Designing a minibinder for a Mitsuaria nucleotidyl transferase domain protein

The target is the polymerase nucleotidyl transferase domain-containing protein from Mitsuaria sp. 7.

Target sequence: MAWKVFRHAYAQPGRRSALIAELERLIDVLAPVAVVESLLVGGSFLDGRVRAPKDIDCGVFYRAVAGDAAPSGGLAAALGEAVRVARPRGVDARLVPVDAGAEVLIRMSAFLTNLYLAERPAAAGAGRGLLLVSMTREG

Starting binder: MKFDFDKLKEAKKKQLDELLNALTRPDAADEEFELTFDGKKKKTKPSDSDFWVILSAIANAVLK

This is the structural model for those sequences.
Amino acid sequence: MAWKVFRHAYAQPGRRSALIAELERLIDVLAPVAVVESLLVGGSFLDGRVRAPKDIDCGVFYRAVAGDAAPSGGLAAALGEAVRVARPRGVDARLVPVDAGAEVLIRMSAFLTNLYLAERPAAAGAGRGLLLVSMTREG
Amino acid sequence: MKFDFDKLKEAKKKQLDELLNALTRPDAADEEFELTFDGKKKKTKPSDSDFWVILSAIANAVLK
Repeated sequence: MAWKVFRHAYAQPGRRSALIAELERLIDVLAPVAVVESLLVGGSFLDGRVRAPKDIDCGVFYRAVAGDAAPSGGLAAALGEAVRVARPRGVDARLVPVDAGAEVLIRMSAFLTNLYLAERPAAAGAGRGLLLVSMTREG
Repeated sequence: MKFDFDKLKEAKKKQLDELLNALTRPDAADEEFELTFDGKKKKTKPSDSDFWVILSAIANAVLK
């Protein structure tokens, strides 16, 4: 699903549109150091029976902005600060680098898939599955 | 142990491999790991976003 389509599907004023605005803020804060390529949305945000989810759970798949001049510690600090600030705003982001090799990407994304599918036990009736949102649909 | 640039990078690589191997177990989501990055220790778990910040940082350090 394209980012524009995702925002439109939840454009109705309320908790979900507010959470998407905070997620967009996180993406904008990351942009100088990390280009977000896609999002894996899970949890109660996708559950139509939940009227006002507390947060939006998402895997954030990013590519680091190229630069041999920046030490890894600078990127890690910027990523950590962005995620830390977003959490009390309702964005529970789990970062996945898409440019650290195929094994990293495969193992981290597979685990997130299982984590999000497992977070809503059947007894709660909350199993909405997953939604992959693409930021790169403009081309 | 002598000073060795290759040993430092190998240690980060080993830490990454151990964390990635732990992620093959679905029950690891609530398992606490003691992660070391930038000389600091932190206990965190895969259900927490802090784990992913640190894991991403380790992966980037090994890539570079």

Every structure and outcome here is computed, and none has been confirmed by experiment.

1. Could you tell me whether changing the binder's leucine 63 to lysine tends to improve or spoil predicted binding? It tends to improve it. Leu63, in the second helix, rests against the target's Ala100. Lysine keeps that contact and adds a salt bridge to the neighboring Asp99, which probably explains the gain. This variant becomes the parent, the design on which further substitutions are made and judged.

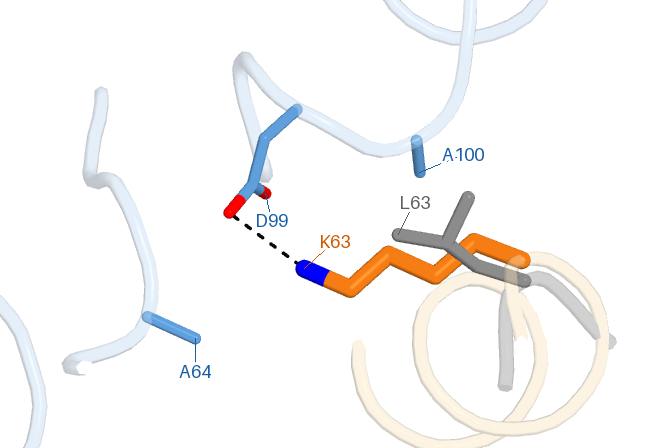
Leucine 63 to lysine beside Asp99 and Ala100, with the old side chain gray, the new one orange and target residues blue. Here and below, any dashes link polar atoms that lie close in one sampled model; a bond that most other predictions lack is treated as absent in the text.

2. Does changing alanine 28 to tyrosine, alanine 29 to valine and asparagine 60 to threonine improve predicted binding? No, it makes it worse. In the binder's loop, Tyr28 touches the target's Phe111 as alanine did, while Val29 makes no lasting contact. Thr60 gives up asparagine's hydrogen bond to the target's Tyr62 and its packing against Leu75, and the Lys63 salt bridge disappears. Those losses may be responsible, and the parent stays.

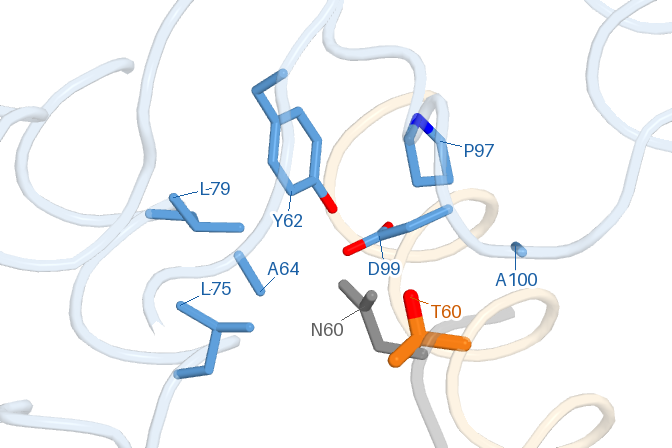
Asparagine 60 to threonine, with the target's Tyr62, Leu75 and Pro97.

3. What is the verdict on leucine 23 to alanine, leucine 55 to valine and lysine 64 to tyrosine: tighter, looser or the same? Much looser, as modelled. Ala23 and Val55 still meet the target's Phe111 and Met108, respectively, but smaller side chains probably cover this hydrophobic surface less well. Tyr64 only grazes the target, and new polar contacts with its Arg107 do not compensate.

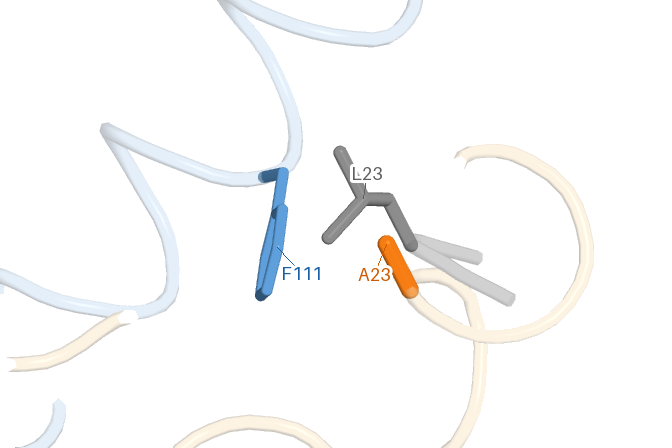
Leucine 23 to alanine, with the target's Phe111.

4. Should I expect leucine 23 to alanine, aspartate 50 to isoleucine and serine 56 to tyrosine to leave binding intact, or change it? Expect a large change for the worse, with no reliable pose to inspect. Isoleucine cannot keep Asp50's salt bridge to the target's Arg87, and tyrosine may be too large for Ser56's place against the target's Tyr62 and Pro97. Position 23 shrinks too, so the blame cannot be assigned.

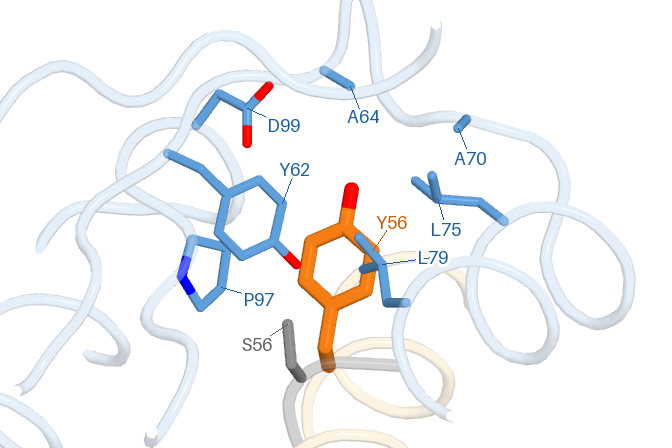
Serine 56 to tyrosine, with the target's Tyr62, Leu79 and Pro97.

5. Do serine 47 to glutamate, serine 49 to glutamate and asparagine 60 to histidine tend to improve or spoil predicted binding? They tend to improve it. Position 47 keeps its backbone hydrogen bond to the target's Arg94. Where Ser49 made only glancing contacts, glutamate reaches the target's Val83 and Ala93 and forms a salt bridge with Arg87, despite lying near the negative Asp92. His60 keeps the hydrogen bond to the target's Tyr62 and adds packing against that ring and Pro97. Together these seem to outweigh losing the Lys63 salt bridge, and all three substitutions enter the parent.

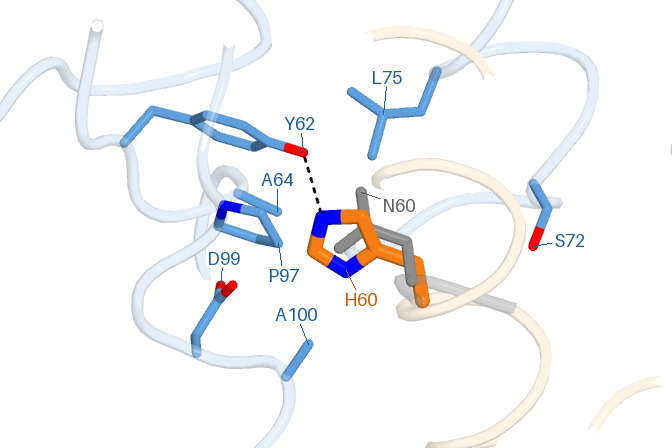
Asparagine 60 to histidine, with the target's Tyr62, Leu75 and Pro97.

6. Does changing glutamates 47 and 49 back to serine, along with tryptophan 52 to phenylalanine, improve predicted binding? No, it weakens it. Ser49 offers the target's Arg87 a hydrogen bond in place of a salt bridge. Phe52 touches the same target residues as tryptophan, including Val96, Met108, Phe111 and Leu112, but its smaller ring may fill the space less completely. Either difference could matter.

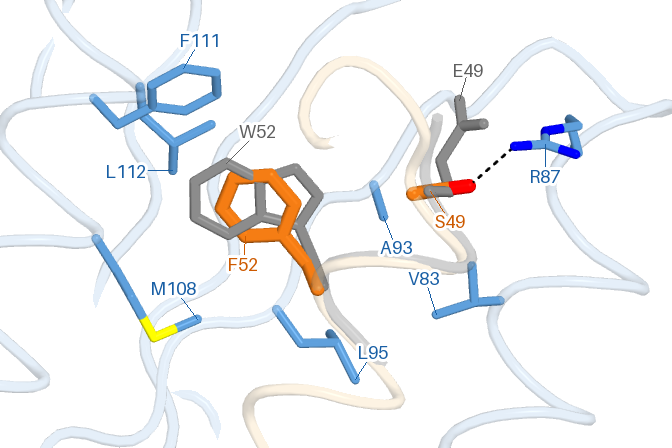
Tryptophan 52 to phenylalanine and glutamate 49 to serine, with the target's Arg87, Met108, Phe111 and Leu112.

7. Is binding tighter, looser or the same with leucine 16 to valine? Looser, in the prediction. Both side chains only brush the target's Val104, so the contacts do not explain the loss. Valine's poorer fit to helices may unsettle the binder's first helix.

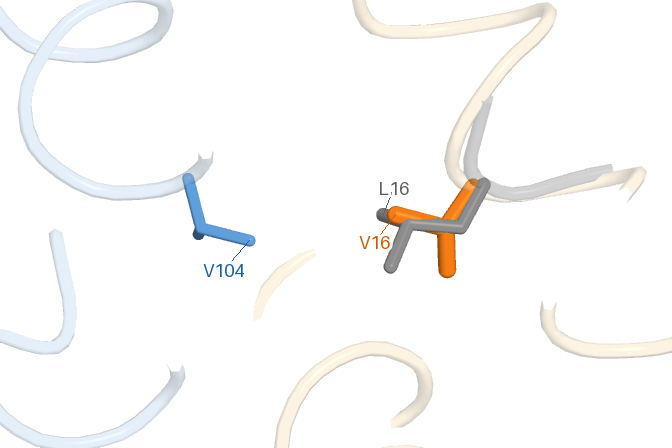
Leucine 16 to valine, with the target's Val104.

8. Should I expect phenylalanine 37 to leucine, aspartate 50 to glutamate and tryptophan 52 to glutamate to preserve binding or change it? Expect it to be far worse, with no dependable complex. In the parent, Phe37 lies on a strand against the target's Ser72 and Ala76, and Asp50 only skims Arg87. Replacing Trp52 with a charge in largely hydrophobic surroundings is the likeliest cause, though it is not tested alone.

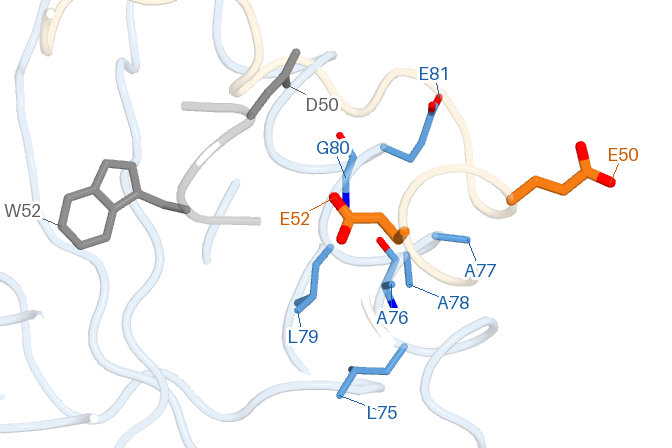
Tryptophan 52 and aspartate 50 to glutamate, laid onto the parent's pose, with the target's Leu75, Ala76, Leu79 and Gly80.

9. Do leucine 20 to asparagine, alanine 57 to lysine and alanine 61 to isoleucine tend to improve or spoil predicted binding? They spoil it badly, leaving the binder's placement uncertain. Polar asparagine probably cannot replace Leu20's packing against the target's Val104 and Arg107. The substitutions also put a charge beside the target's Ala76 and extra bulk near its Ser72, and either could contribute.

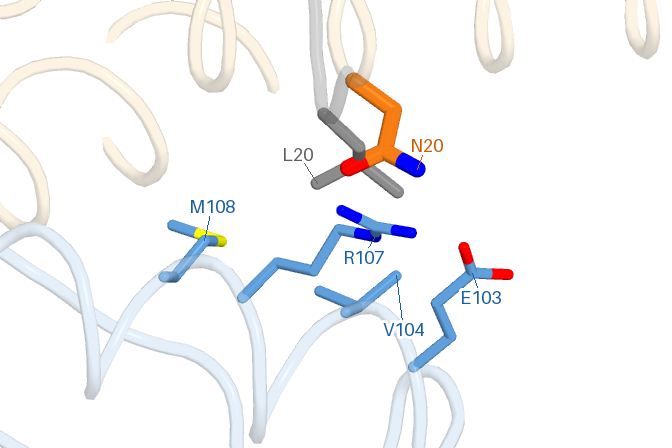
Leucine 20 to asparagine, laid onto the parent's pose, with the target's Val104 and Arg107.

10. Does changing leucine 16 to isoleucine, arginine 25 to histidine and lysine 64 to arginine improve predicted binding? No, it makes it worse. All three positions stay at the fringe, near the target's Val104, Phe111 and Pro71, respectively. The binder even gains contacts through Asn21 and Pro26, so the interface offers no clear explanation. Like valine, isoleucine branches close to the backbone and may suit the helix at position 16 less well.

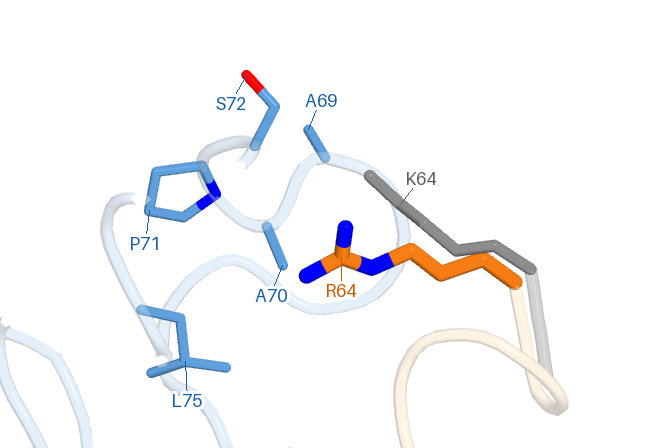
Lysine 64 to arginine, with the target's Ala70, Pro71 and Ser72.

11. What is the verdict on leucine 23 to phenylalanine, tryptophan 52 to leucine and alanine 59 to glycine: tighter, looser or the same? Predicted to be far looser, with no trustworthy pose. Leucine lacks Trp52's broad ring, glycine removes the methyl group resting on the target's Val104, and Phe23 may crowd the target's Phe111. Their separate effects are unknown.

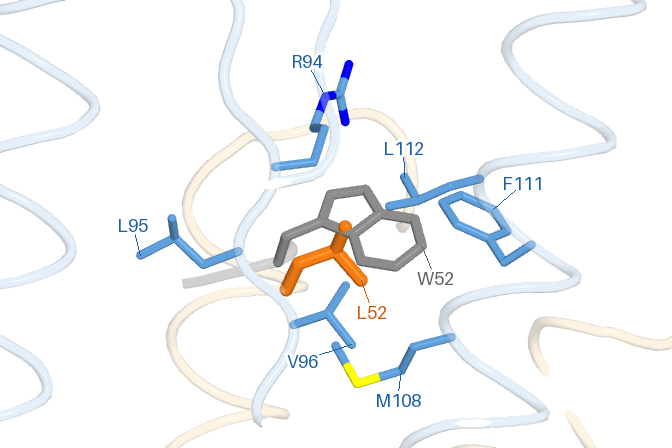
Tryptophan 52 to leucine, with the target's Val96, Met108, Phe111 and Leu112.

12. Should I expect lysine 41 to threonine to leave binding intact, or change it? Expect it to remain about intact. Neither side chain on the binder's second strand keeps in contact with the target. Lys41 is retained.

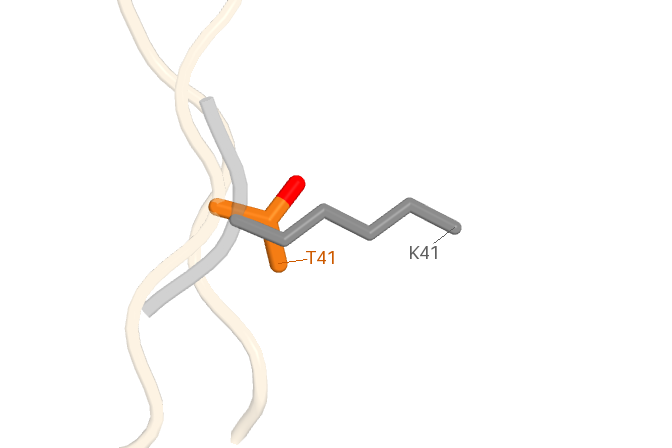
Lysine 41 to threonine, with no target residue close enough to draw.

13. Does asparagine 21 to aspartate tend to improve or spoil predicted binding? It seems to do neither. Asn21, in the first helix, just reaches the target's Arg107. Aspartate sits near the like-charged Glu103 of the target, while the binder's Thr24 gains packing against Arg107. These effects may be small or may cancel, and the parent is unchanged.

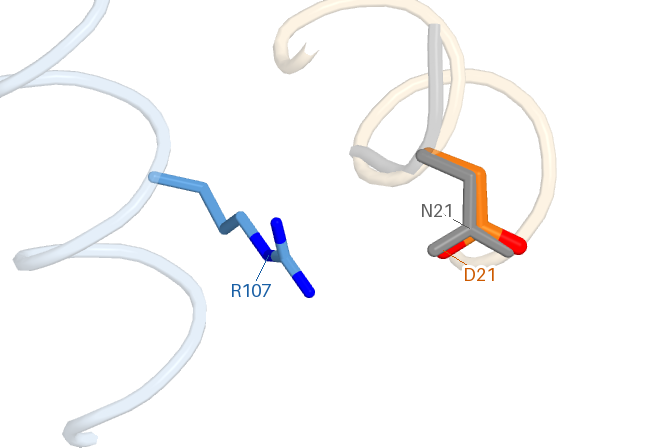
Asparagine 21 to aspartate, with the target's Arg107.

14. Does changing leucine 20 to valine, leucine 23 to isoleucine and lysine 64 to tyrosine improve predicted binding? No, it makes it much worse. Ile23 still meets the target's Phe111, and Tyr64 finds no stable partner. The shorter Val20 keeps the target's Arg107 but loses Val104, as does the binder's Ala59. Uncovering that hydrophobic side chain plausibly contributes.

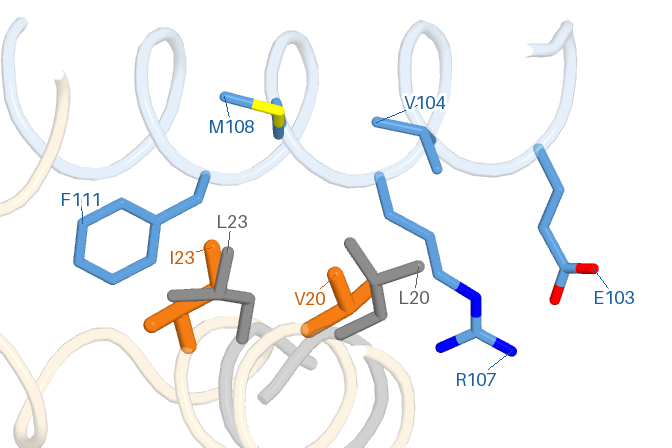
Leucine 20 to valine and leucine 23 to isoleucine, with the target's Val104, Arg107 and Phe111.

15. Is binding tighter, looser or the same with lysine 12 to valine, threonine 24 to serine and alanine 57 to leucine? Tighter, as computed. Position 12 remains out of contact, and position 24 only grazes the target's Arg107. Leu57 keeps alanine's contact with the target's Ala76 and extends to Leu75, although the binder's Phe37 loses Ala76 and its His60 loses Pro97. The added hydrophobic packing is a likely reason, but it is not isolated. All three substitutions are carried forward.

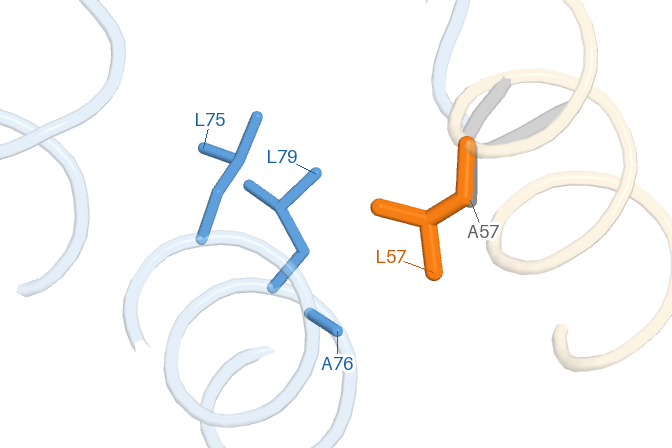
Alanine 57 to leucine, with the target's Leu75, Ala76 and Leu79.

16. Should I expect leucine 23 to methionine, glutamate 49 to phenylalanine and alanine 59 to isoleucine to leave binding intact, or change it? Expect a sharp decline, with no convincing pose. Phenylalanine cannot form Glu49's salt bridge with the target's Arg87. Ile59 may crowd the target's Val104, and Met23 may fit its Phe111 differently, so no single cause stands out.

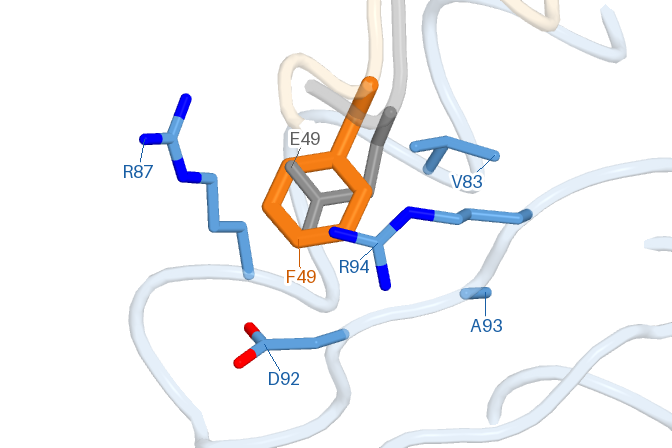
Glutamate 49 to phenylalanine, with the target's Val83, Arg87 and Asp92.

The best design is variant 15, which carries Val12, Ser24, Glu47, Glu49, Leu57, His60 and Lys63. It has a confidently modelled interface and is predicted to bind far better than the starting binder.

Final binder: MKFDFDKLKEAVKKQLDELLNALSRPDAADEEFELTFDGKKKKTKPEDEDFWVILSLIAHAVKK

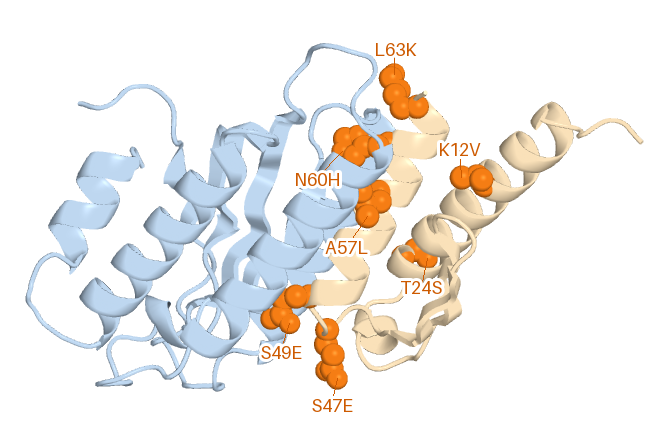
The final complex, with the target pale blue, the binder pale orange and side chains that differ from the start as orange spheres.

For this target, the predictions favor a hydrophobic center with polar partners around it. Trp52 supplies a large ring against the target's Val96, Met108, Phe111 and Leu112. Leucines at binder positions 20, 23, 55 and 57 cover the target's Val104, Phe111, Met108 and Leu75, respectively, and Val53 meets its Leu79, Gly80 and Val83. The small Ser56 and Ala59 appear to suit their close quarters.

At the edges, the predictions favor acidic side chains at 49 and 50 facing the target's Arg87, and a histidine at 60 that both packs against and hydrogen bonds to its Tyr62. Lysine helps at 63, though its salt bridge does not persist.

They argue against shrinking or charging Trp52, replacing leucine 20 or 23, adding bulk at 56 or 59, and placing valine or isoleucine at 16. Most of these cautions come from combined substitutions, so they are less certain for any one position.